Mutational analysis of a minibinder against a bacterial antitoxin

The target was the antitoxin component of a bacterial toxin-antitoxin system: MNINKAVDKFYESKKLAEIADSPVSALQGLSEGDADLLQKAFNVKTVRDLASLKYVKWAQSIVALADTEQ

The starting design was a helical minibinder of 90 residues: SNKEEAHELFEEIAKVRLKIKDDDDGDDEEEEEEFEELADEVIEEAEEFAEKNPEFKSVVKAAKSMKGQSPRVRLGLLLGGVILILLKNQ

Backbone model:
């Protein structure tokens, strides 16, 4: 294992984990108002919560399947 | 703009879904009928937006096919689709 590679991957993983624990408003495209509604409607606070939201996963799956029906 | 329309649709769907959640008075049959009508209205608005956003069209079709399911679930699916649009249109 290249030790420099291992350190770089650890550094990237740490930064991504910090983003995942950030409020959803840290993502471009979601306003503070959107984030407030997400918290109230689904108890979604962080990027991690949003990525785990079943309705988002369902929508992604539907789109993926629709793309294969050509 | 498409981004502004997506935000407006998101807010509308979320507010309607929250209204359903806040009604705990116990007349479930009458409540269900009122919220089915609200969900249908929101879905019709979502169809207009879907004409501009083909991938969202598939989500709207799924929500329409779920007529007879809980309005809360159908609106949840629509919210999931609009969230994807908002994140894509950065």
């Amino acid at each position: 294992m290249n030790i420099n590679k291992a350190v770089d991957k650890f550094y990237e993983s740490k930064k991504l984990a910090e983003i995942a624990d950030s409020p959803v408003s840290a993502l471009q495209g979601l306003s503070e108002g959107d984030a407030d509604l997400l918290q109230k409607a689904f108890n979604v606070k962080t990027v991690r919560d949003l990525a785990s939201l079943k309705y988002v996963k369902w929508a992604q799956s539907i789109v993926a399947l629709a793309d294969t029906e050509q | 703009s498409n981004k502004e329309e997506a935000h407006e649709l998101f807010e509308e769907i979320a507010k309607v879904r929250l209204k359903i959640k806040d009604d705990d008075d116990g007349d479930d049959e009458e409540e269900e009928e009122e919220f089915e009508e609200l969900a249908d209205e929101v879905i019709e608005e979502a169809e207009e937006f879907a004409e501009k956003n083909p991938e969202f069209k598939s989500v709207v079709k799924a929500a329409k096919s779920m007529k007879g399911q809980s309005p809360r679930v159908r609106l949840g699916l629509l919210l999931g689709g609009v969230i994807l649009i908002l994140l894509k249109n950065q």

The site comprised a target loop (Leu27 to Ser31), a helical stretch from Asp34 to Phe42, and a largely nonpolar surface including Leu50, Tyr55, Val56, Trp58, Ala59 and Ile62. Binder helix 1 lay along the Asp34 stretch, helix 3 reached target Ala59 and Val63, and helix 4 crossed the nonpolar surface toward the loop. Nothing was assayed, and all structures and effects on binding were computed predictions. Each trial mutated the current lead, initially the starting design, and only mutations described as kept were carried forward.

In trial 1, the G76M variant performed worse than the current lead in predicted binding. Gly76, on binder helix 4, had only grazed target Phe42 and Tyr55, and with methionine the complex could not be modelled reliably. There may have been too little room for a long side chain.

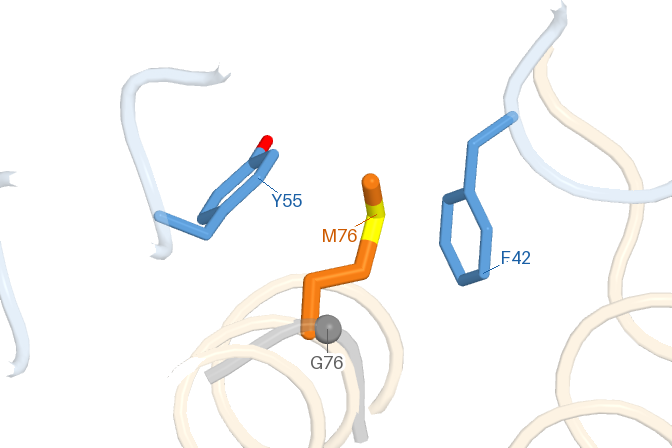
G76M beside target Phe42 and Tyr55, with the old side chain in gray, the new one in orange and target residues in blue. The close-ups each come from a single predicted structure, whose polar contacts are dashed; only those that persist from model to model count as bonds in the text.

In trial 2, predicted binding for L18W was weaker than that of the current lead. Leu18, on binder helix 1, had rested against target Lys40 and Ala41. Tryptophan retained only Lys40, while binder Lys21 took up the contact with Ala41. The bulky indole probably fitted this patch less well than an aliphatic group.

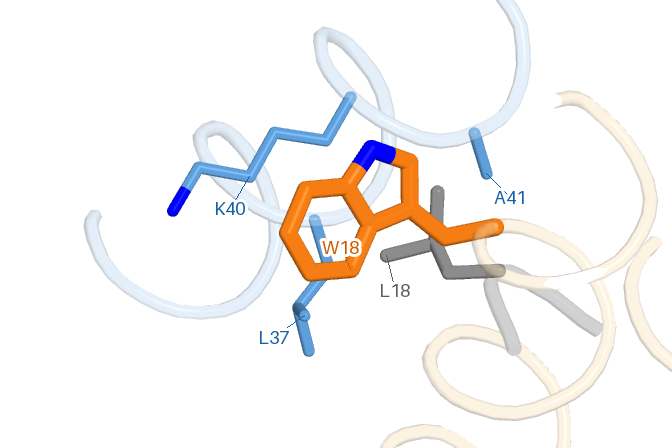
L18W with target Leu37, Lys40 and Ala41.

L87Y, in trial 3, appeared strongly detrimental to modelled binding. Leu87, late in binder helix 4, had packed against target Leu27 and Leu30, whereas the tyrosine variant had no dependable placement. A larger ring with a polar hydroxyl may have been a poor match for these leucines.

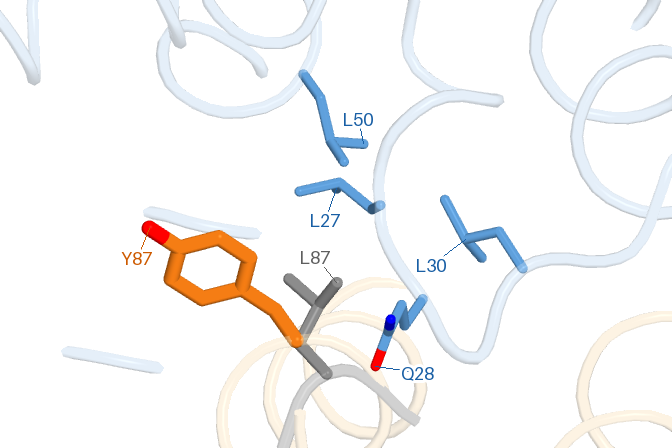
L87Y with target Leu27, Gln28, Leu30 and Leu50.

In trial 4, the L86R variant was predicted to perform worse than the current lead. On binder helix 4, leucine's contact with target Leu30 gave way to a hydrogen bond to the Gly29 backbone and a salt bridge with Asp34. However, binder Arg17, Val59 and Val73 lost their respective contacts with target Tyr55, Ala59 and Trp58, which perhaps outweighed the new polar interactions.

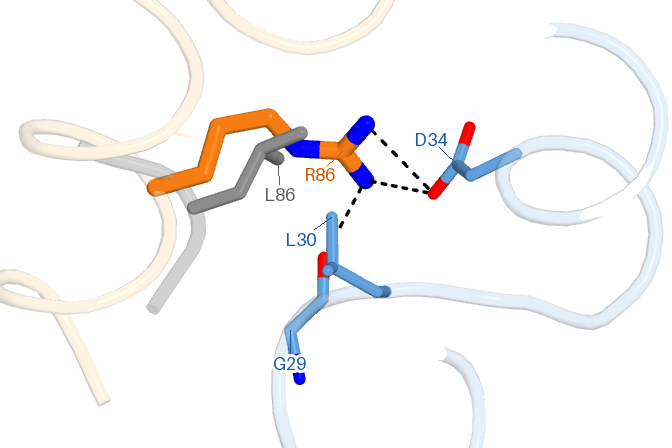
L86R with target Gly29, Leu30 and Asp34.

In trial 5, computed binding for L18I was better than that of the current lead, and the mutation was kept. Isoleucine met target Lys40 and Ala41 just as leucine had, so the contacts did not explain the gain. Its differently branched shape may simply have fitted more closely.

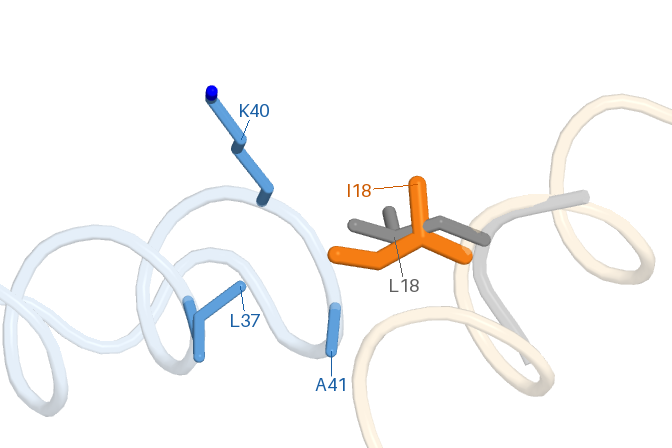
L18I with target Leu37, Lys40 and Ala41.

G76V, in trial 6, appeared highly damaging to predicted binding. Valine replaced the glycine lying close to target Phe42 and Tyr55, and no reliable binding arrangement emerged. Together with the methionine result, this suggested that bulk here kept helix 4 from settling against the target's rings.

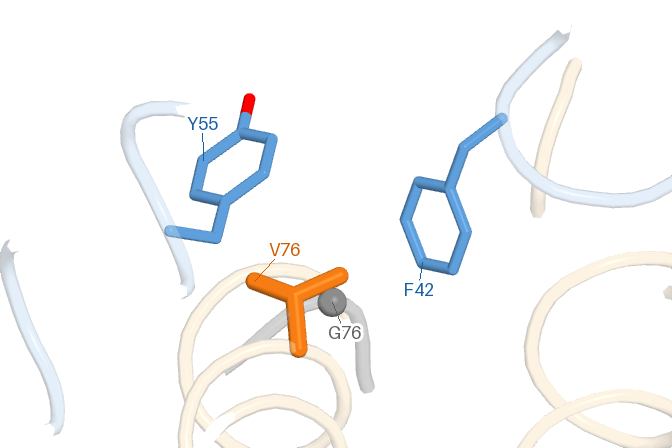
G76V with target Phe42 and Tyr55.

In trial 7, the F10L/V59I/L87K variant performed worse than the current lead in modelled binding. On binder helix 1, Leu10 retained phenylalanine's contact with target Asp34 but lost Leu37 and Leu38. On helix 3, Ile59 reached target Ile62 and Val63 in addition to Ala59, while binder Lys87 gave up target Leu27 and Leu30. Lost nonpolar packing was a plausible cause, although no single mutation could be blamed.

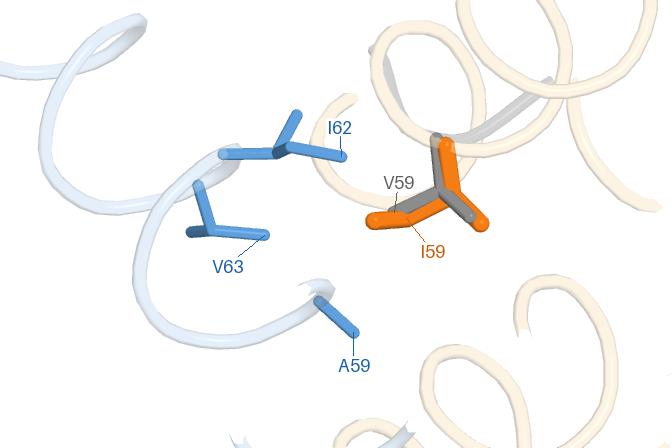
V59I with target Ala59, Ile62 and Val63.

In trial 8, predicted binding for R17Y exceeded that of the current lead, and the mutation was kept. Arg17, on binder helix 1, had touched target Phe42 and hydrogen-bonded to Tyr55 and the Ala41 backbone. Tyrosine lacked those bonds in this model but packed against both Ala41 and Phe42, suggesting that a ring suited this nonpolar patch better than a flexible, charged chain.

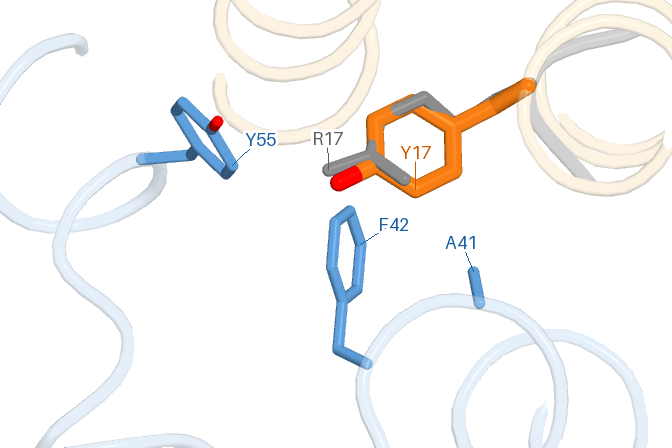
R17Y with target Ala41, Phe42 and Tyr55.

L79Y, in trial 9, appeared detrimental to computed binding. On binder helix 4, tyrosine preserved leucine's contact with target Phe42 and added Leu38, but binder Glu55 parted from target Val63. The larger ring may have shifted the way the binder sat.

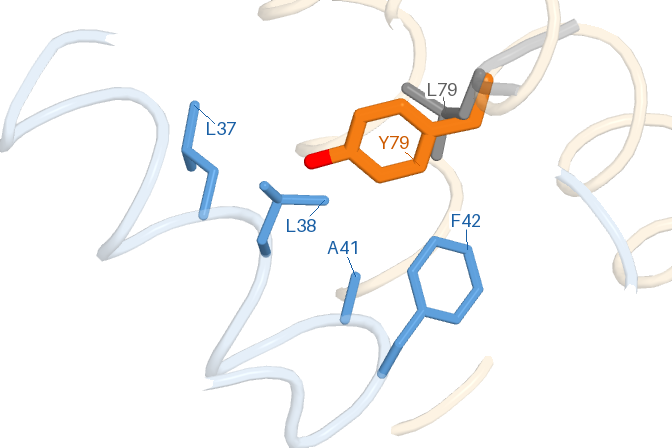
L79Y with target Leu37, Leu38, Ala41 and Phe42.

In trial 10, the Q90N variant was predicted to perform on par with the current lead. At the binder's C terminus, the shorter amide still lay against target Gln28 but no longer hydrogen-bonded to its backbone. That bond seemed to contribute little.

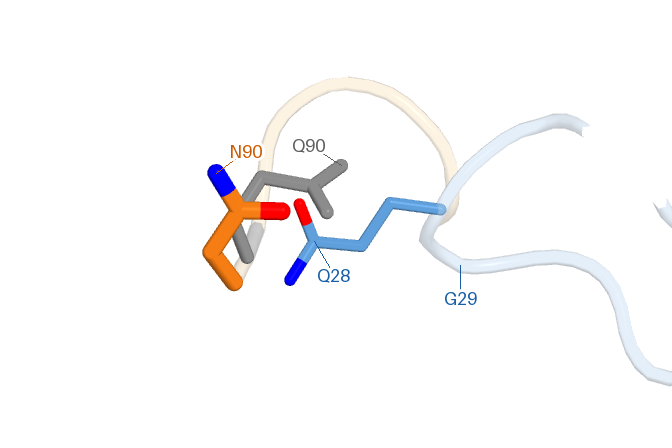
Q90N with target Gln28 and Gly29.

In trial 11, expected binding for L86I was about equal to that of the current lead. Isoleucine touched target Gly29 instead of Leu30, and binder Glu55 lost its contact with target Val63. Neither lost contact seemed essential, so neither was likely to explain the L86R or L79Y result alone.

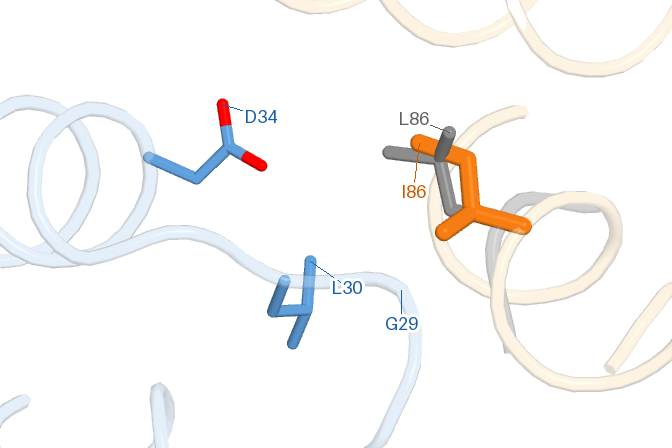
L86I with target Gly29, Leu30 and Asp34.

K21R, in trial 12, appeared inconsequential for predicted binding. Lys21, on binder helix 1, had hydrogen-bonded to the backbone of target Lys40 and leaned on Ala41, whereas arginine bonded to the backbone of both. Either long, basic side chain apparently served these backbone carbonyls adequately.

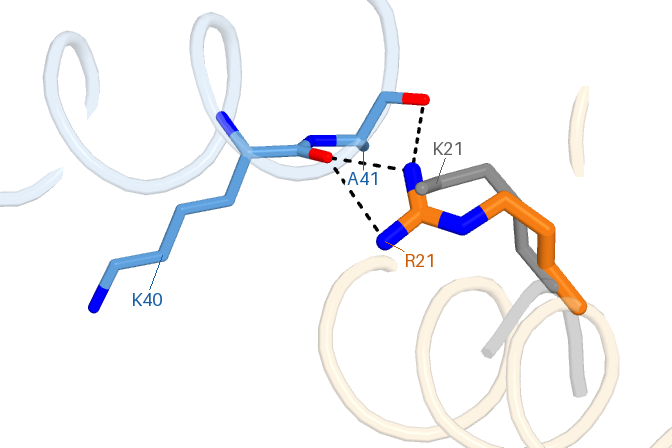
K21R with target Lys40 and Ala41.

In trial 13, the L79A/G80A/Q90N variant outperformed the current lead in predicted binding, and all three mutations were kept. On binder helix 4, Ala79 still met target Phe42, and Ala80 packed against target Tyr55 and Val56, which glycine had only brushed. Binder Asn90 again lacked the bond to target Gln28. Nearby, binder Tyr17 gained contact with target Tyr55, and binder Ile83 exchanged target Val56 for Leu38. Because Q90N alone had been neutral, the alanines probably supplied the gain through a closer fit, but their contributions were not separated.

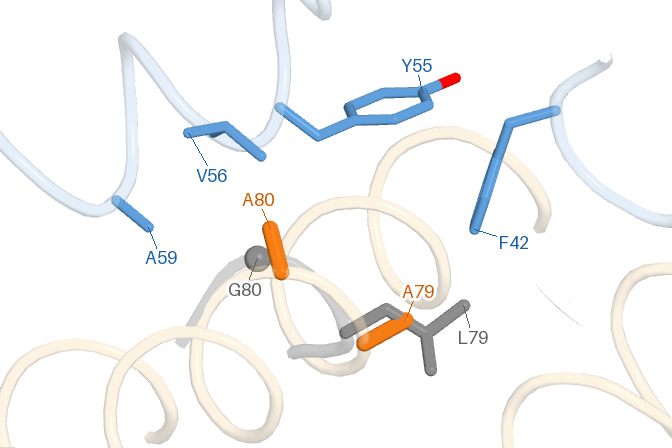
G80A and L79A with target Phe42, Tyr55, Val56 and Ala59.

In trial 14, modelled binding for K88N roughly matched that of the current lead. Neither lysine nor asparagine at this position on binder helix 4 made a lasting contact with the target, consistent with a location outside the interface.

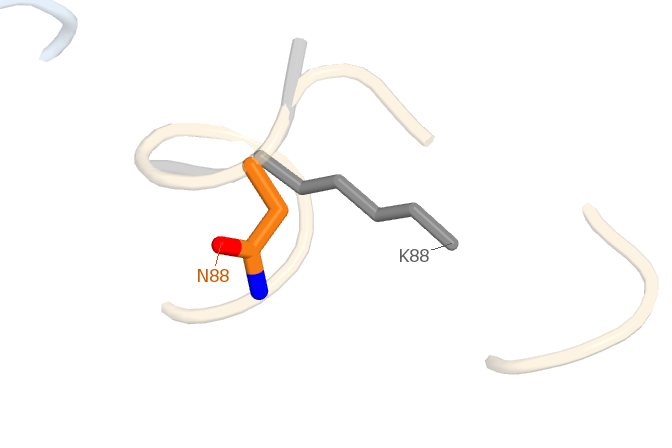
K88N, with no target residue near enough to be drawn.

F10M/G76A/L77M, in trial 15, appeared severely detrimental to predicted binding. Binder Met10 retained target Leu38 but lost Asp34 and Leu37. Binder Ala76 pressed on target Phe42 and Tyr55, where glycine had hardly reached, and binder Tyr17 lost its packing against Tyr55. Binder Met77 preserved leucine's contacts with target Trp58, Ala59 and Ile62. Removing the ring at position 10 and crowding position 76 were both plausible causes, but neither was isolated.

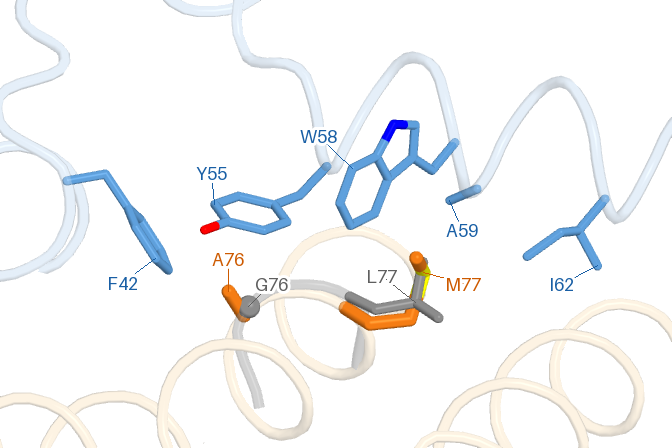
L77M and G76A with target Phe42, Tyr55, Trp58, Ala59 and Ile62.

In trial 16, the I85W variant was predicted to perform better than the current lead, and the mutation was kept. Neither residue at this position on binder helix 4 steadily touched the target, so direct contacts offered no explanation. Elsewhere, binder Ala62 met target Ile62 and binder Asn90 gained a hydrogen bond to the backbone of target Gln28, possibly reflecting an adjustment within the binder.

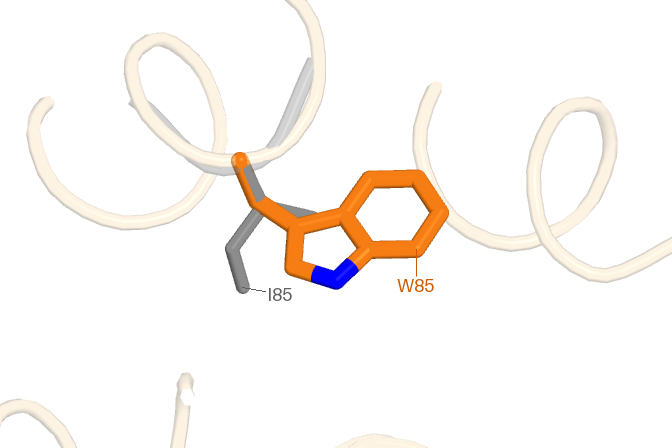
I85W, with no target residue near enough to be drawn.

In trial 17, computed binding for E11F was about the same as that of the current lead. Glu11, on binder helix 1, had contacted target Leu37, and phenylalanine added Gly33 and Asp34. A glycine and an acidic residue probably offered the ring little useful nonpolar surface.

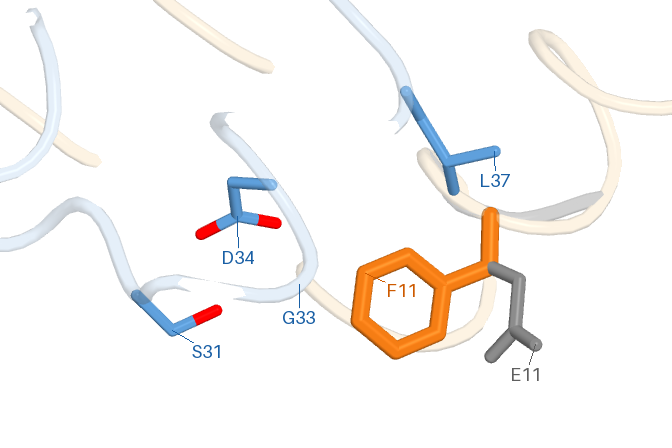
E11F with target Ser31, Gly33, Asp34 and Leu37.

N90Q, in trial 18, appeared to make little difference to modelled binding. The restored glutamine, like asparagine in the current lead, lay against target Gln28 and hydrogen-bonded to its backbone. The two amides again seemed interchangeable.

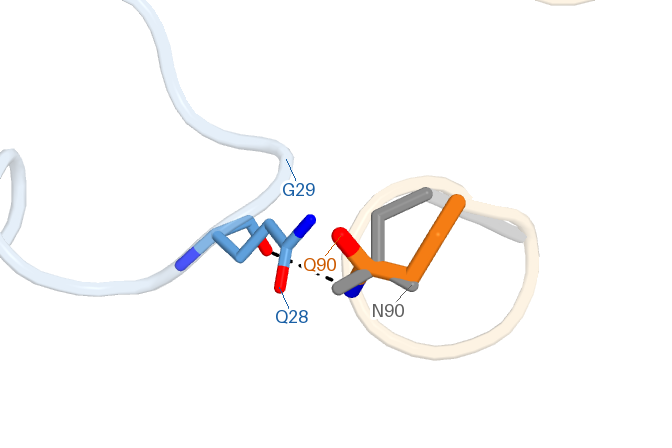
N90Q with target Gln28 and Gly29.

In trial 19, the I83T/L86V/L87K variant performed far worse than the current lead in predicted binding. On binder helix 4, Thr83 retained target Leu30 and Leu50 but lost Leu38, Val86 touched target Gly29 instead of Leu30, and Lys87 lost target Leu27 and Leu30. Binder Tyr17 also lost a hydrogen bond it had by then formed with target Tyr55. Smaller or more polar side chains probably covered the target's leucines poorly, although the individual effects were unresolved.

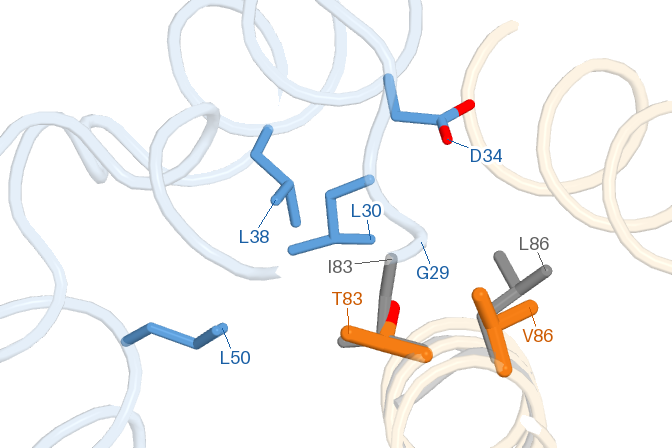
I83T and L86V with target Gly29, Leu30, Asp34, Leu38 and Leu50.

The best design came from trial 16, carried R17Y/L18I/L79A/G80A/I85W/Q90N, and was predicted to bind far better than the starting design: SNKEEAHELFEEIAKVYIKIKDDDDGDDEEEEEEFEELADEVIEEAEEFAEKNPEFKSVVKAAKSMKGQSPRVRLGLLAAGVILWLLKNN

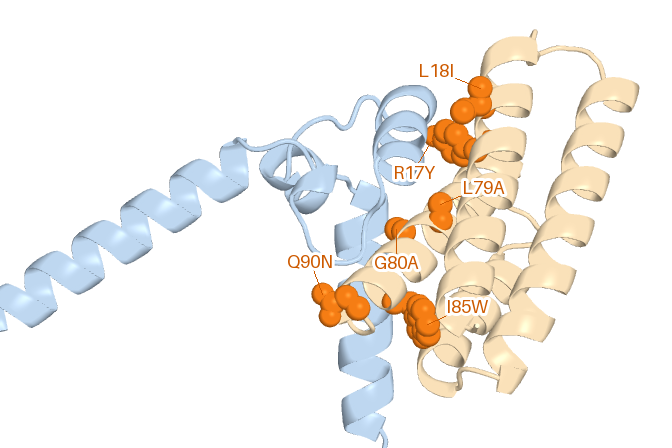
The final complex, with the target in pale blue, the binder in pale orange and side chains that differ from the start as orange spheres.

Overall, the predictions favored a nonpolar face on binder helix 4, with small residues between larger aliphatic ones. Binder Val73 and Leu77 covered target Trp58, Leu84 met target Ala59 and Gln60, and Ile83 and Leu87 engaged the target's cluster of Leu27, Leu30, Leu38 and Leu50. Position 86 accepted leucine or isoleucine. Opposite target Phe42, Tyr55 and Val56, the preferred arrangement was glycine at binder position 76 with paired alanines at 79 and 80. Tryptophan was favored at 85, apparently through an indirect effect.

On binder helix 1, the predictions favored tyrosine at 17 against target Ala41, Phe42 and Tyr55, and isoleucine at 18 against target Lys40 and Ala41. They also supported retaining binder Phe10 over target Leu37 and Leu38, although it was changed only in combinations. Binder His7, Lys21 and Asn90 supplied hydrogen bonds around this core, with arginine tolerated at 21 and glutamine at 90. The changes to avoid, by these predictions, were added bulk at 76, tryptophan at 18, tyrosine at 79 or 87, arginine at 86 and, less certainly, threonine at 83 or lysine at 87.